The starting design was a 124-residue nanobody directed at a bacterial four-helix bundle protein.

Target sequence: MQGGYKDLIVWQKAKGFCVNIYKLTELFPDSEKFGLISQLRRASVSIPSNIAEGSKRNTTKDQKQFYAIAYGSGAEIETQLEISKELFSSLRLNIENLENDLVEIMKMLNKLRTTN

Starting nanobody: QVQLVESGGSLVQPGGSLRLSCAASGRTSSIYAMGWFRQAPGKEREFVAAIIWDSGYTNYADSAKGRFTLSRDNTKNTVYLQMNSLKPDDTAVYYCAAPGLGLRISDANNAAYWGQGTQVTVSS

In silico complex, binder last:
């Protein structure tokens, strides 16, 4: 194993973030199973998945396209977490911790998608 | 800022063992990974091993695999490099490193913080 995408700090953090989104959404009401639960989980899986796919591409242009997709999924989650804080105030501190992790992931993704 | 302090470098015989440590202090919340590089006289600094802090994922240079083990103590912001079966080729100054916004743990160009180094000498 030559490391590949697993050597990328942002991939490791995005994978951990995705796991934490799954744990958070287990606390959401069942009425959100096909709403916020499904949307957050799908978007959070998209981040590490597109980082890994981008790292396997042959050209910088192709790589950055996948990193941009991961970045867009992060922005989607930012909105969904803001909505979730207003709907589920008892989870506010849990959600804010994840928002802080996401800020750092987004900084790293921005660097990957813009650096030549 | 972050400060890294290495310790444990020494003179050892071939086949011997040595344990290096690196303690991080200061603004350690900006540390996402820590690792070791080494530089032998007249050579470029090369990757030895690194660990990603939150996940525990480790990567080793080919020259270290099977002989060196990296571990961490989260409560002390410290990583340890256990070096076994040491060879004269392992003689170098060993540097602890941490990326700031670094993207890849094995690339020295991604390191934002370096320690001062600790000398390891393997000689009979």
């Amino acid at each position: 194993m030559q490391g590949g995408y697993k050597d990328l700090i942002v991939w490791q953090k995005a994978k951990g973030f995705c796991v934490n989104i799954y744990k958070l959404t287990e606390l959401f009401p069942d009425s959100e199973k096909f709403g916020l639960i499904s949307q957050l989980r799908r978007a959070s899986v998209s981040i590490p998945s597109n980082i890994a796919e981008g790292s396997k591409r042959n050209t910088t242009k192709d790589q950055k396209q996948f990193y941009a997709i991961a970045y867009g999924s992060g922005a989607e989650i930012e909105t969904q977490l803001e909505i979730s804080k207003e709907l589920f105030s008892s989870l506010r501190l849990n959600i804010e911790n994840l928002e802080n992790d996401l800020v750092e992931i987004m900084k790293m993704l921005n660097k990957l998608r813009t650096t030549n | 800022q972050v400060q890294l302090v290495e310790s444990g470098g020494s003179l050892v015989q071939p086949g011997g063992s040595l344990r290096l440590s690196c303690a991080a202090s200061g603004r350690t919340s900006s540390i996402y990974a820590m690792g070791w590089f080494r530089q032998a006289p007249g050579k470029e600094r090369e990757f030895v091993a690194a660990i990603i802090w939150d996940s525990g994922y480790t990567n080793y240079a080919d020259s270290a695999k099977g002989r060196f083990t990296l571990s961490r103590d989260n409560t002390k912001n410290t990583v340890y490099l256990q070096m076994n079966s040491l060879k004269p080729d392992d003689t170098a100054v060993y540097y602890c490193a941490a990326p700031g916004l670094g993207l890849r743990i094995s690339d020295a160009n991604n390191a934002a913080y370096w320690g001062q180094g600790t000398q390891v000498t393997v000689s009979s």

Residues are numbered sequentially along each chain, without an antibody numbering scheme. All structures and binding effects here are computed estimates, and none was measured.

The nanobody sat over the target's N-terminal region. In CDR3, binder L103 and I105 made backbone hydrogen bonds with target I9 and D7, while binder R104 reached the backbone of target G4. Binder Y32, A33 and P99 gathered around target I9. In CDR2, binder Y57 and N59 hydrogen-bonded to target D7, binder S55 did so to target Q12, and binder D54 formed a salt bridge with target K13. This design served as the first lead, and every substitution below was in the binder.

Y57→F/G102→S probably impaired binding. Y57 had lain against target K6, D7 and Q12 and hydrogen-bonded to D7, whereas G102 had no stable contact. The candidate could not be placed reliably and was dropped. Either the missing hydroxyl or a less flexible CDR3 could have been responsible.

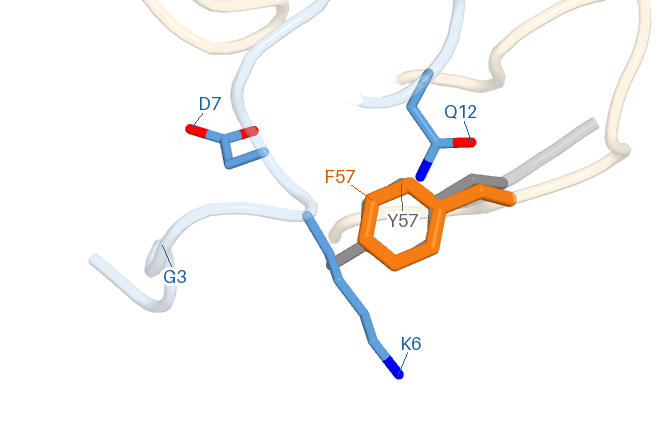
Y57→F near target K6, D7 and Q12, with the old side chain gray, the new one orange and target residues blue. Only one of the repeated predictions is pictured each time, with dashes for its possible hydrogen bonds; the description keeps to bonds found in a majority of the models.

Computationally, the candidate carrying S55→F bound less well than the current lead. Its placement was uncertain, and it was set aside. Phenylalanine cannot reproduce serine's hydrogen bond to target Q12, and its ring may have been too bulky there.

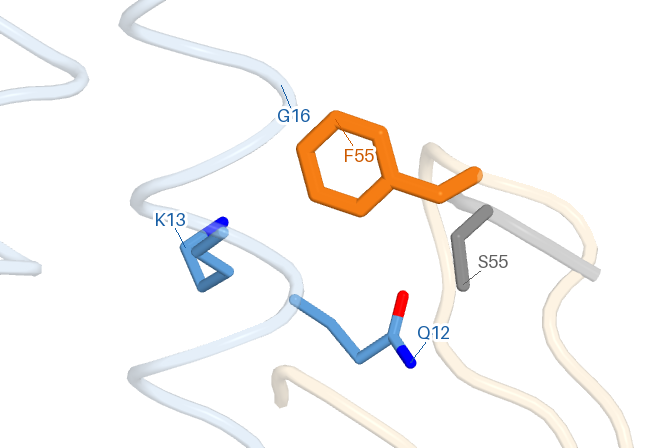
S55→F beside target Q12, K13 and G16.

L103→G likely gave a better binder, and it became the current lead. This CDR3 position gave up its contact with target K111 but kept the backbone hydrogen bond to target I9. The backbone seemed to be what mattered, and glycine may have let it settle more easily.

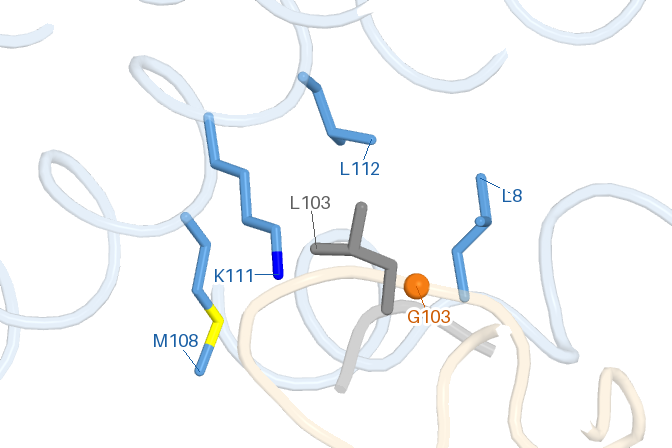
L103→G near target L8, M108, K111 and L112.

Once I105→H was made, the predicted interaction was severely undermined, and the candidate was discarded. Isoleucine had rested against target D7 and I9 while its backbone bonded to D7. Histidine yielded no dependable pose, suggesting that a polar ring could not replace this branched, hydrophobic side chain.

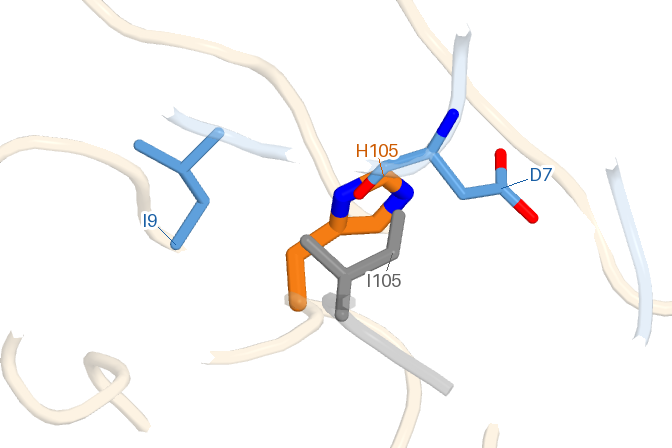
I105→H beside target D7 and I9.

The P99→L candidate probably bound about as well as the current lead and was not kept. Leucine only grazed target I9, which proline had contacted more fully. Binder L101 gained contact with target I9 and K13 while binder Y32 lost target M108, so the shifts may have cancelled.

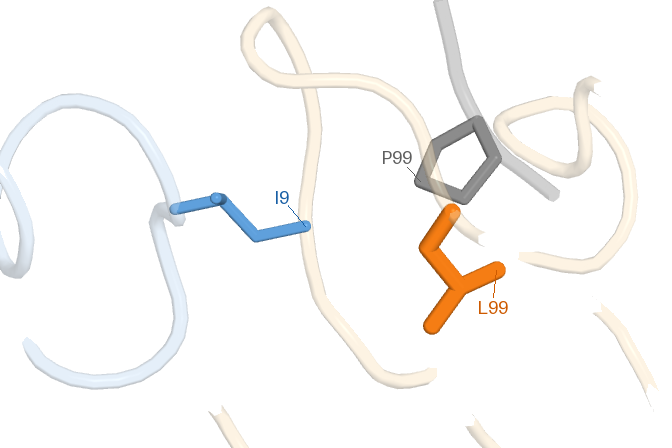
P99→L next to target I9.

I52→V was a probable wash, leaving the lead unchanged. The shorter CDR2 side chain still met target Q12 but no longer reached target I9, a contact that appeared dispensable.

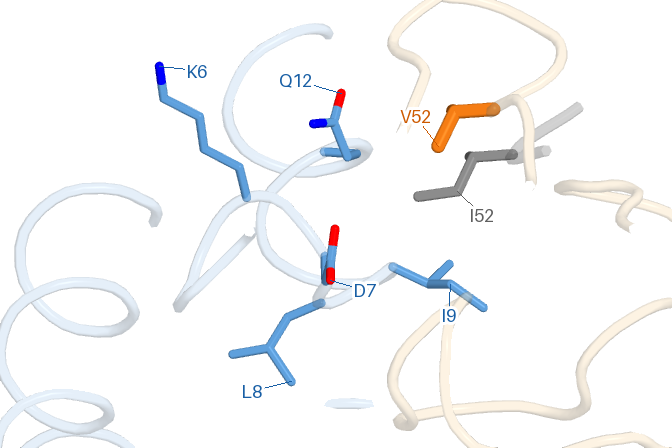
I52→V near target D7, I9 and Q12.

P99→L/G103→L probably weakened binding and was not retained. L99 contacted target I9, and L103 kept its backbone bond to I9 while touching target L112. Since P99→L alone had been neutral, the restored leucine at 103 was the likelier cause, despite its added contact.

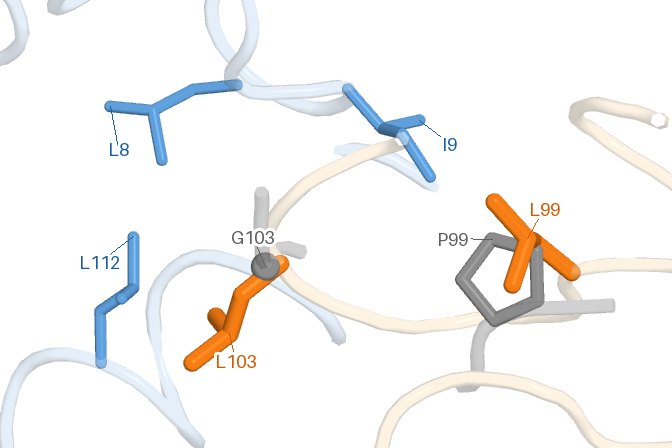
P99→L/G103→L among target L8, I9 and L112.

In the model, the candidate carrying Y57→Q/R104→N bound far less well than the current lead and was dropped. Y57 had covered target K6, D7 and Q12, while R104 had lain along target D7 and L8 and bonded to G4. No reliable pose emerged. Both replacements were smaller and may have left this surface uncovered, but their effects could not be separated.

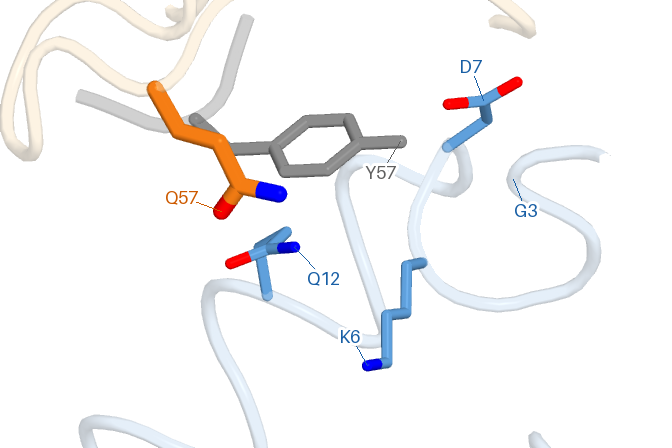
Y57→Q near target K6, D7 and Q12, with the candidate laid onto the earlier design's pose.

L101→F was likely on par with the current lead, which stayed in place. The ring kept this CDR3 position's contact with target M108 and added target K107, apparently without benefit.

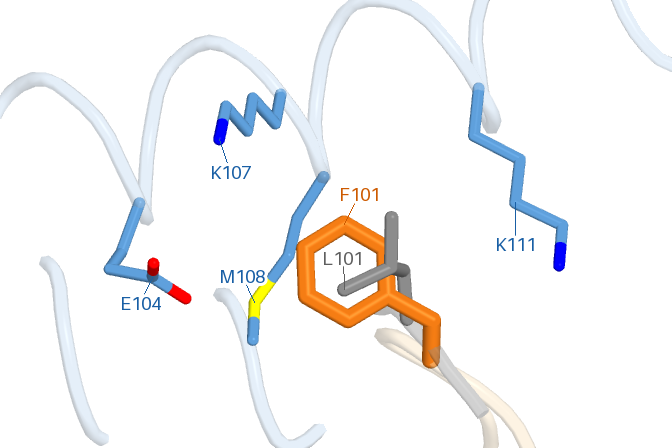
L101→F near target K107 and M108.

With D54→V, the predicted interaction was strengthened, and this candidate became the current lead. Valine traded the salt bridge with target K13 for close contact with both Q12 and K13, while binder Y32 lost touch with K13. Exposed salt bridges often contribute little, and covering the carbon stems of these target side chains may have been worth more.

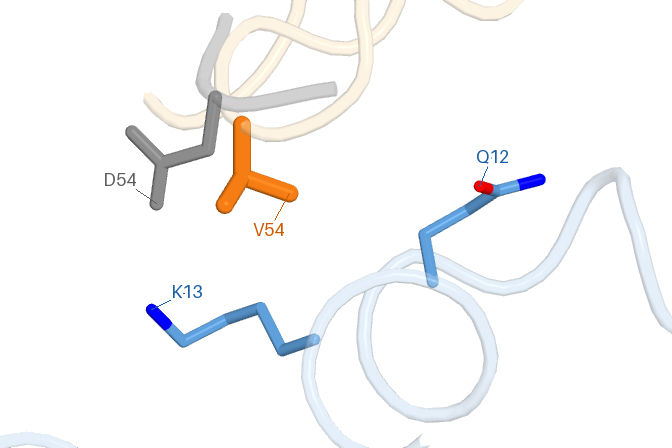
D54→V beside target Q12 and K13.

The I52→Y/S55→H candidate probably bound much worse and was discarded. I52 had touched target I9 and Q12, and S55 had hydrogen-bonded to Q12. The model could not settle on a placement. Crowding around Q12 would fit the earlier S55→F result, although either ring might have caused it.

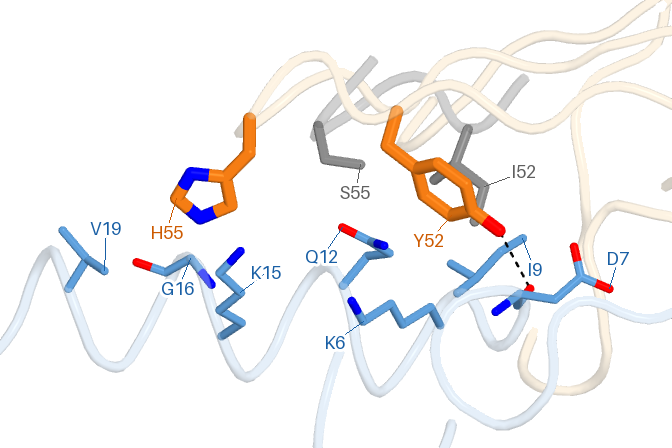
I52→Y/S55→H near target I9, Q12 and G16.

Y32→D/L101→G was a probable improvement and became the current lead. In CDR1, D32 kept contact with target I9 and M108, left target E104 and formed a salt bridge with target K13. G101 only brushed target I9 and M108, but binder G102 gained backbone hydrogen bonds to target I9 and V10, and binder G103 added to its bonding with I9. Binder Y57, N59 and R104 each lost an interaction with target D7. The new charge pair, a more pliable CDR3, or both may have outweighed those losses.

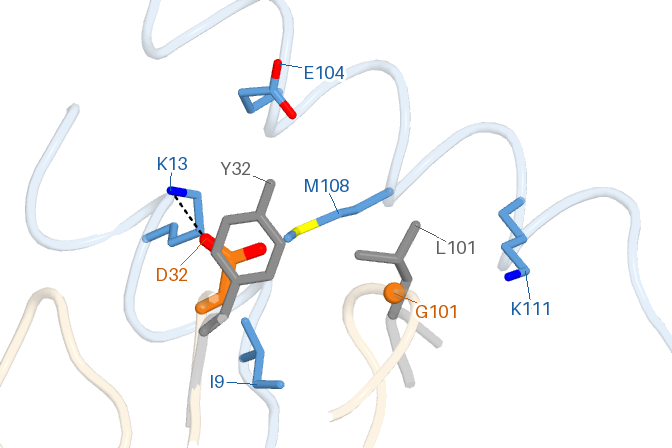
Y32→D/L101→G near target I9, K13, E104 and M108.

P99→R probably impaired binding and was not kept. Arginine still touched target I9, and binder Y57 regained its bond to target D7. However, binder I105 lost contact with I9, and binder S106 lost the hydrogen bonds it had by then formed with D7. A long, charged side chain at this hydrophobic spot may have unsettled CDR3.

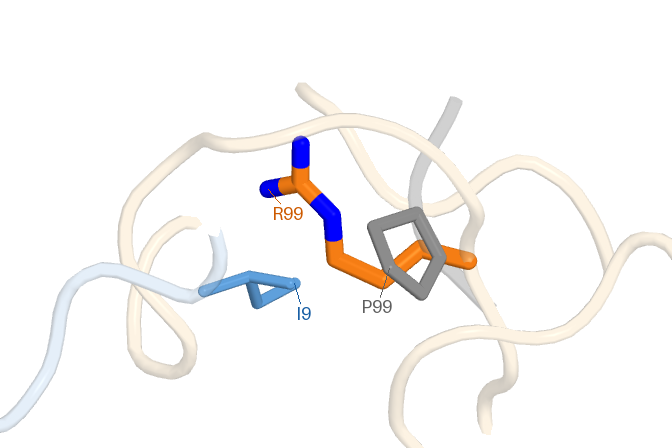
P99→R next to target I9.

Computationally, the candidate carrying D32→L/P99→F compared favorably with the current lead and replaced it. Both new side chains met target I9, although position 32 lost target M108 and the K13 salt bridge. Binder Y57, N59 and R104 recovered their interactions with target D7, while binder S106 lost its backbone bond there. Better hydrophobic enclosure of I9 was a plausible reason, but neither substitution was tested alone.

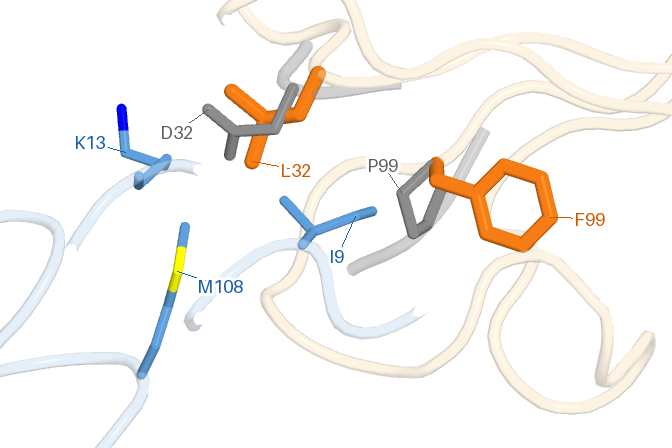
D32→L/P99→F near target I9, K13 and M108.

L32→D/W53→F/N110→D likely made a better binder, and it became the current lead. D32 restored the salt bridge to target K13 and still touched target I9, while binder G102 lost its backbone bonds to target I9 and V10. Positions 53 and 110 had no lasting target contact before or after. The salt bridge was the most visible gain, but indirect effects of the other substitutions could not be excluded.

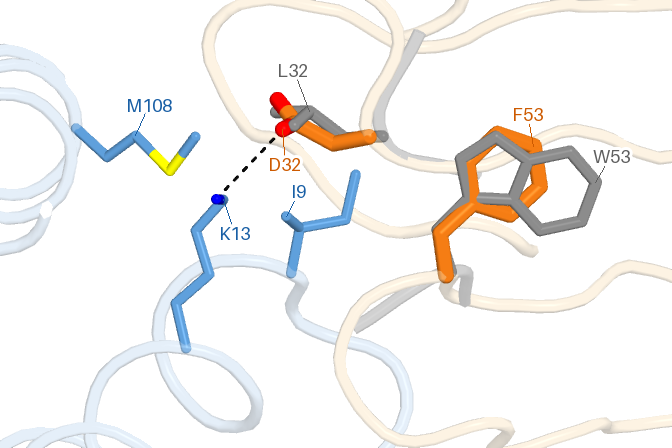
L32→D/W53→F with target I9, K13 and M108.

After V54→Y, the predicted interaction was about the same, and the lead stood. Tyrosine kept contact with target Q12 and K13 and extended to G16, and binder S106 bonded to the backbone of target Q2. Binder D32 lost its salt bridge, possibly offsetting these gains.

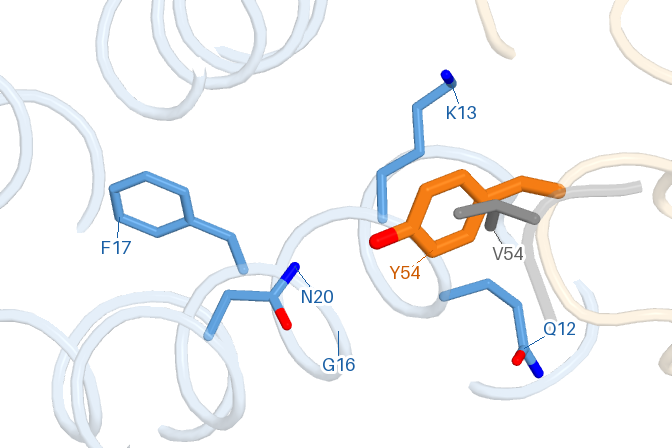
V54→Y beside target Q12, K13 and G16.

The S106→T candidate probably bound about equally well and was not adopted. Threonine merely skimmed target D7, where serine had made a hydrogen bond. Binder N59 also lost close contact with D7, and binder R104 with target M1. The contacts did not explain why these losses cost so little.

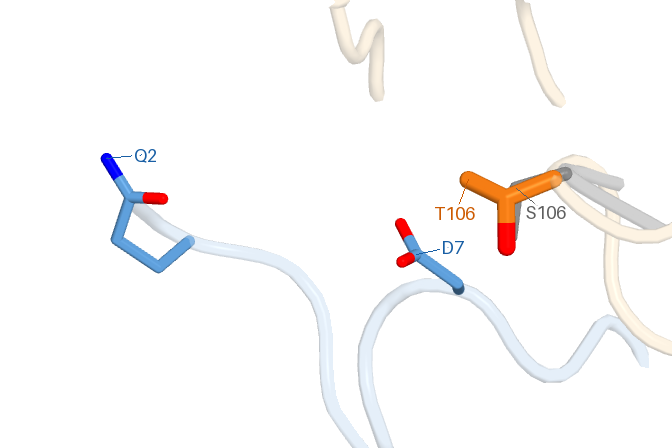
S106→T near target Q2 and D7.

R104→I was a probable wash, so arginine stayed. Isoleucine still lay against target M1, D7 and L8 without the hydrogen bond to G4, and binder F47 and S106 picked up target Q2. Covering this patch seemed to matter more than carrying a positive charge.

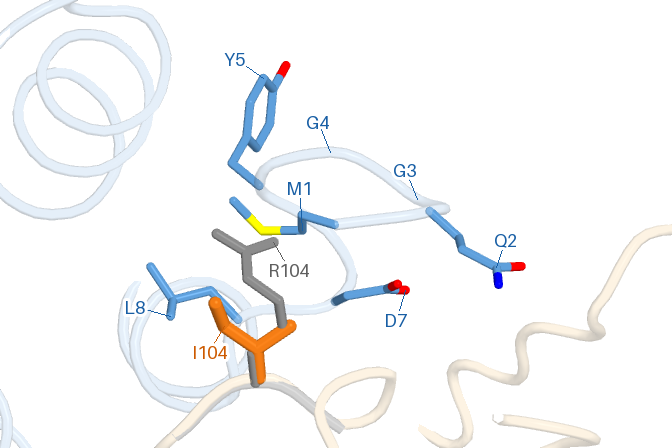
R104→I near target M1, G4, D7 and L8.

D32→G/S55→A probably impaired binding severely and was dropped. G32 lost both target I9 and the salt bridge with target K13, while A55 touched target Q12 without hydrogen-bonding to it. Binder I52 gained contact with target D7. Losing polar anchors in CDR1 and CDR2 together likely explained the result, though the share of each was unknown.

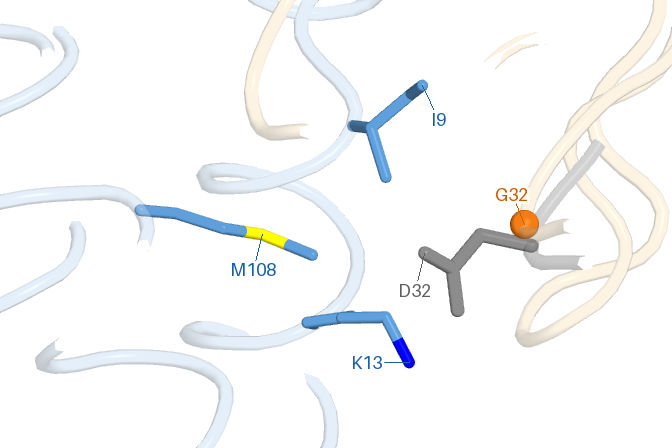
D32→G near target I9, K13 and M108.

The best design overall carried Y32→D/W53→F/D54→V/P99→F/L101→G/L103→G/N110→D relative to the start. It was predicted to bind far better than the starting nanobody, with a confidently modelled interface.

Final nanobody: QVQLVESGGSLVQPGGSLRLSCAASGRTSSIDAMGWFRQAPGKEREFVAAIIFVSGYTNYADSAKGRFTLSRDNTKNTVYLQMNSLKPDDTAVYYCAAFGGGGRISDANDAAYWGQGTQVTVSS

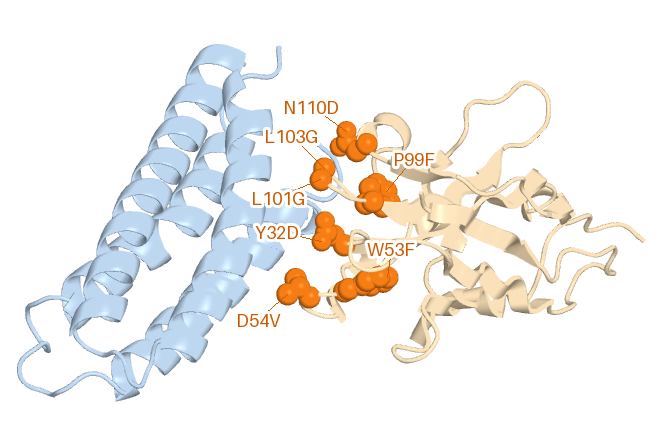
The final complex, with the target pale blue, the binder pale orange and side chains that differ from the start shown as orange spheres.

The predictions favored a binder built around target D7, I9, Q12 and K13. CDR3 held the target through backbone hydrogen bonds, best with glycine at binder 103 and isoleucine at 105, and the best design also had glycine at 101 and phenylalanine at 99 against target I9. Binder 104 covered target M1, D7 and L8 equally well as arginine or isoleucine. Binder Y57 and N59 supplied hydrogen bonds to target D7, and the small, polar S55 supplied one to target Q12. Target K13 appeared well served by aspartate at binder 32 with an uncharged, hydrophobic neighbor at 54.

The predictions disfavored leucine at binder 103, histidine at 105, arginine at 99 and a bulky ring at 55. Candidates that replaced Y57, or stripped the polar groups from 32 and 55 together, also fared poorly, though only combined substitutions tested this. Extra contacts at the edge of the site, from larger rings at binder 54 or 101, brought no predicted gain.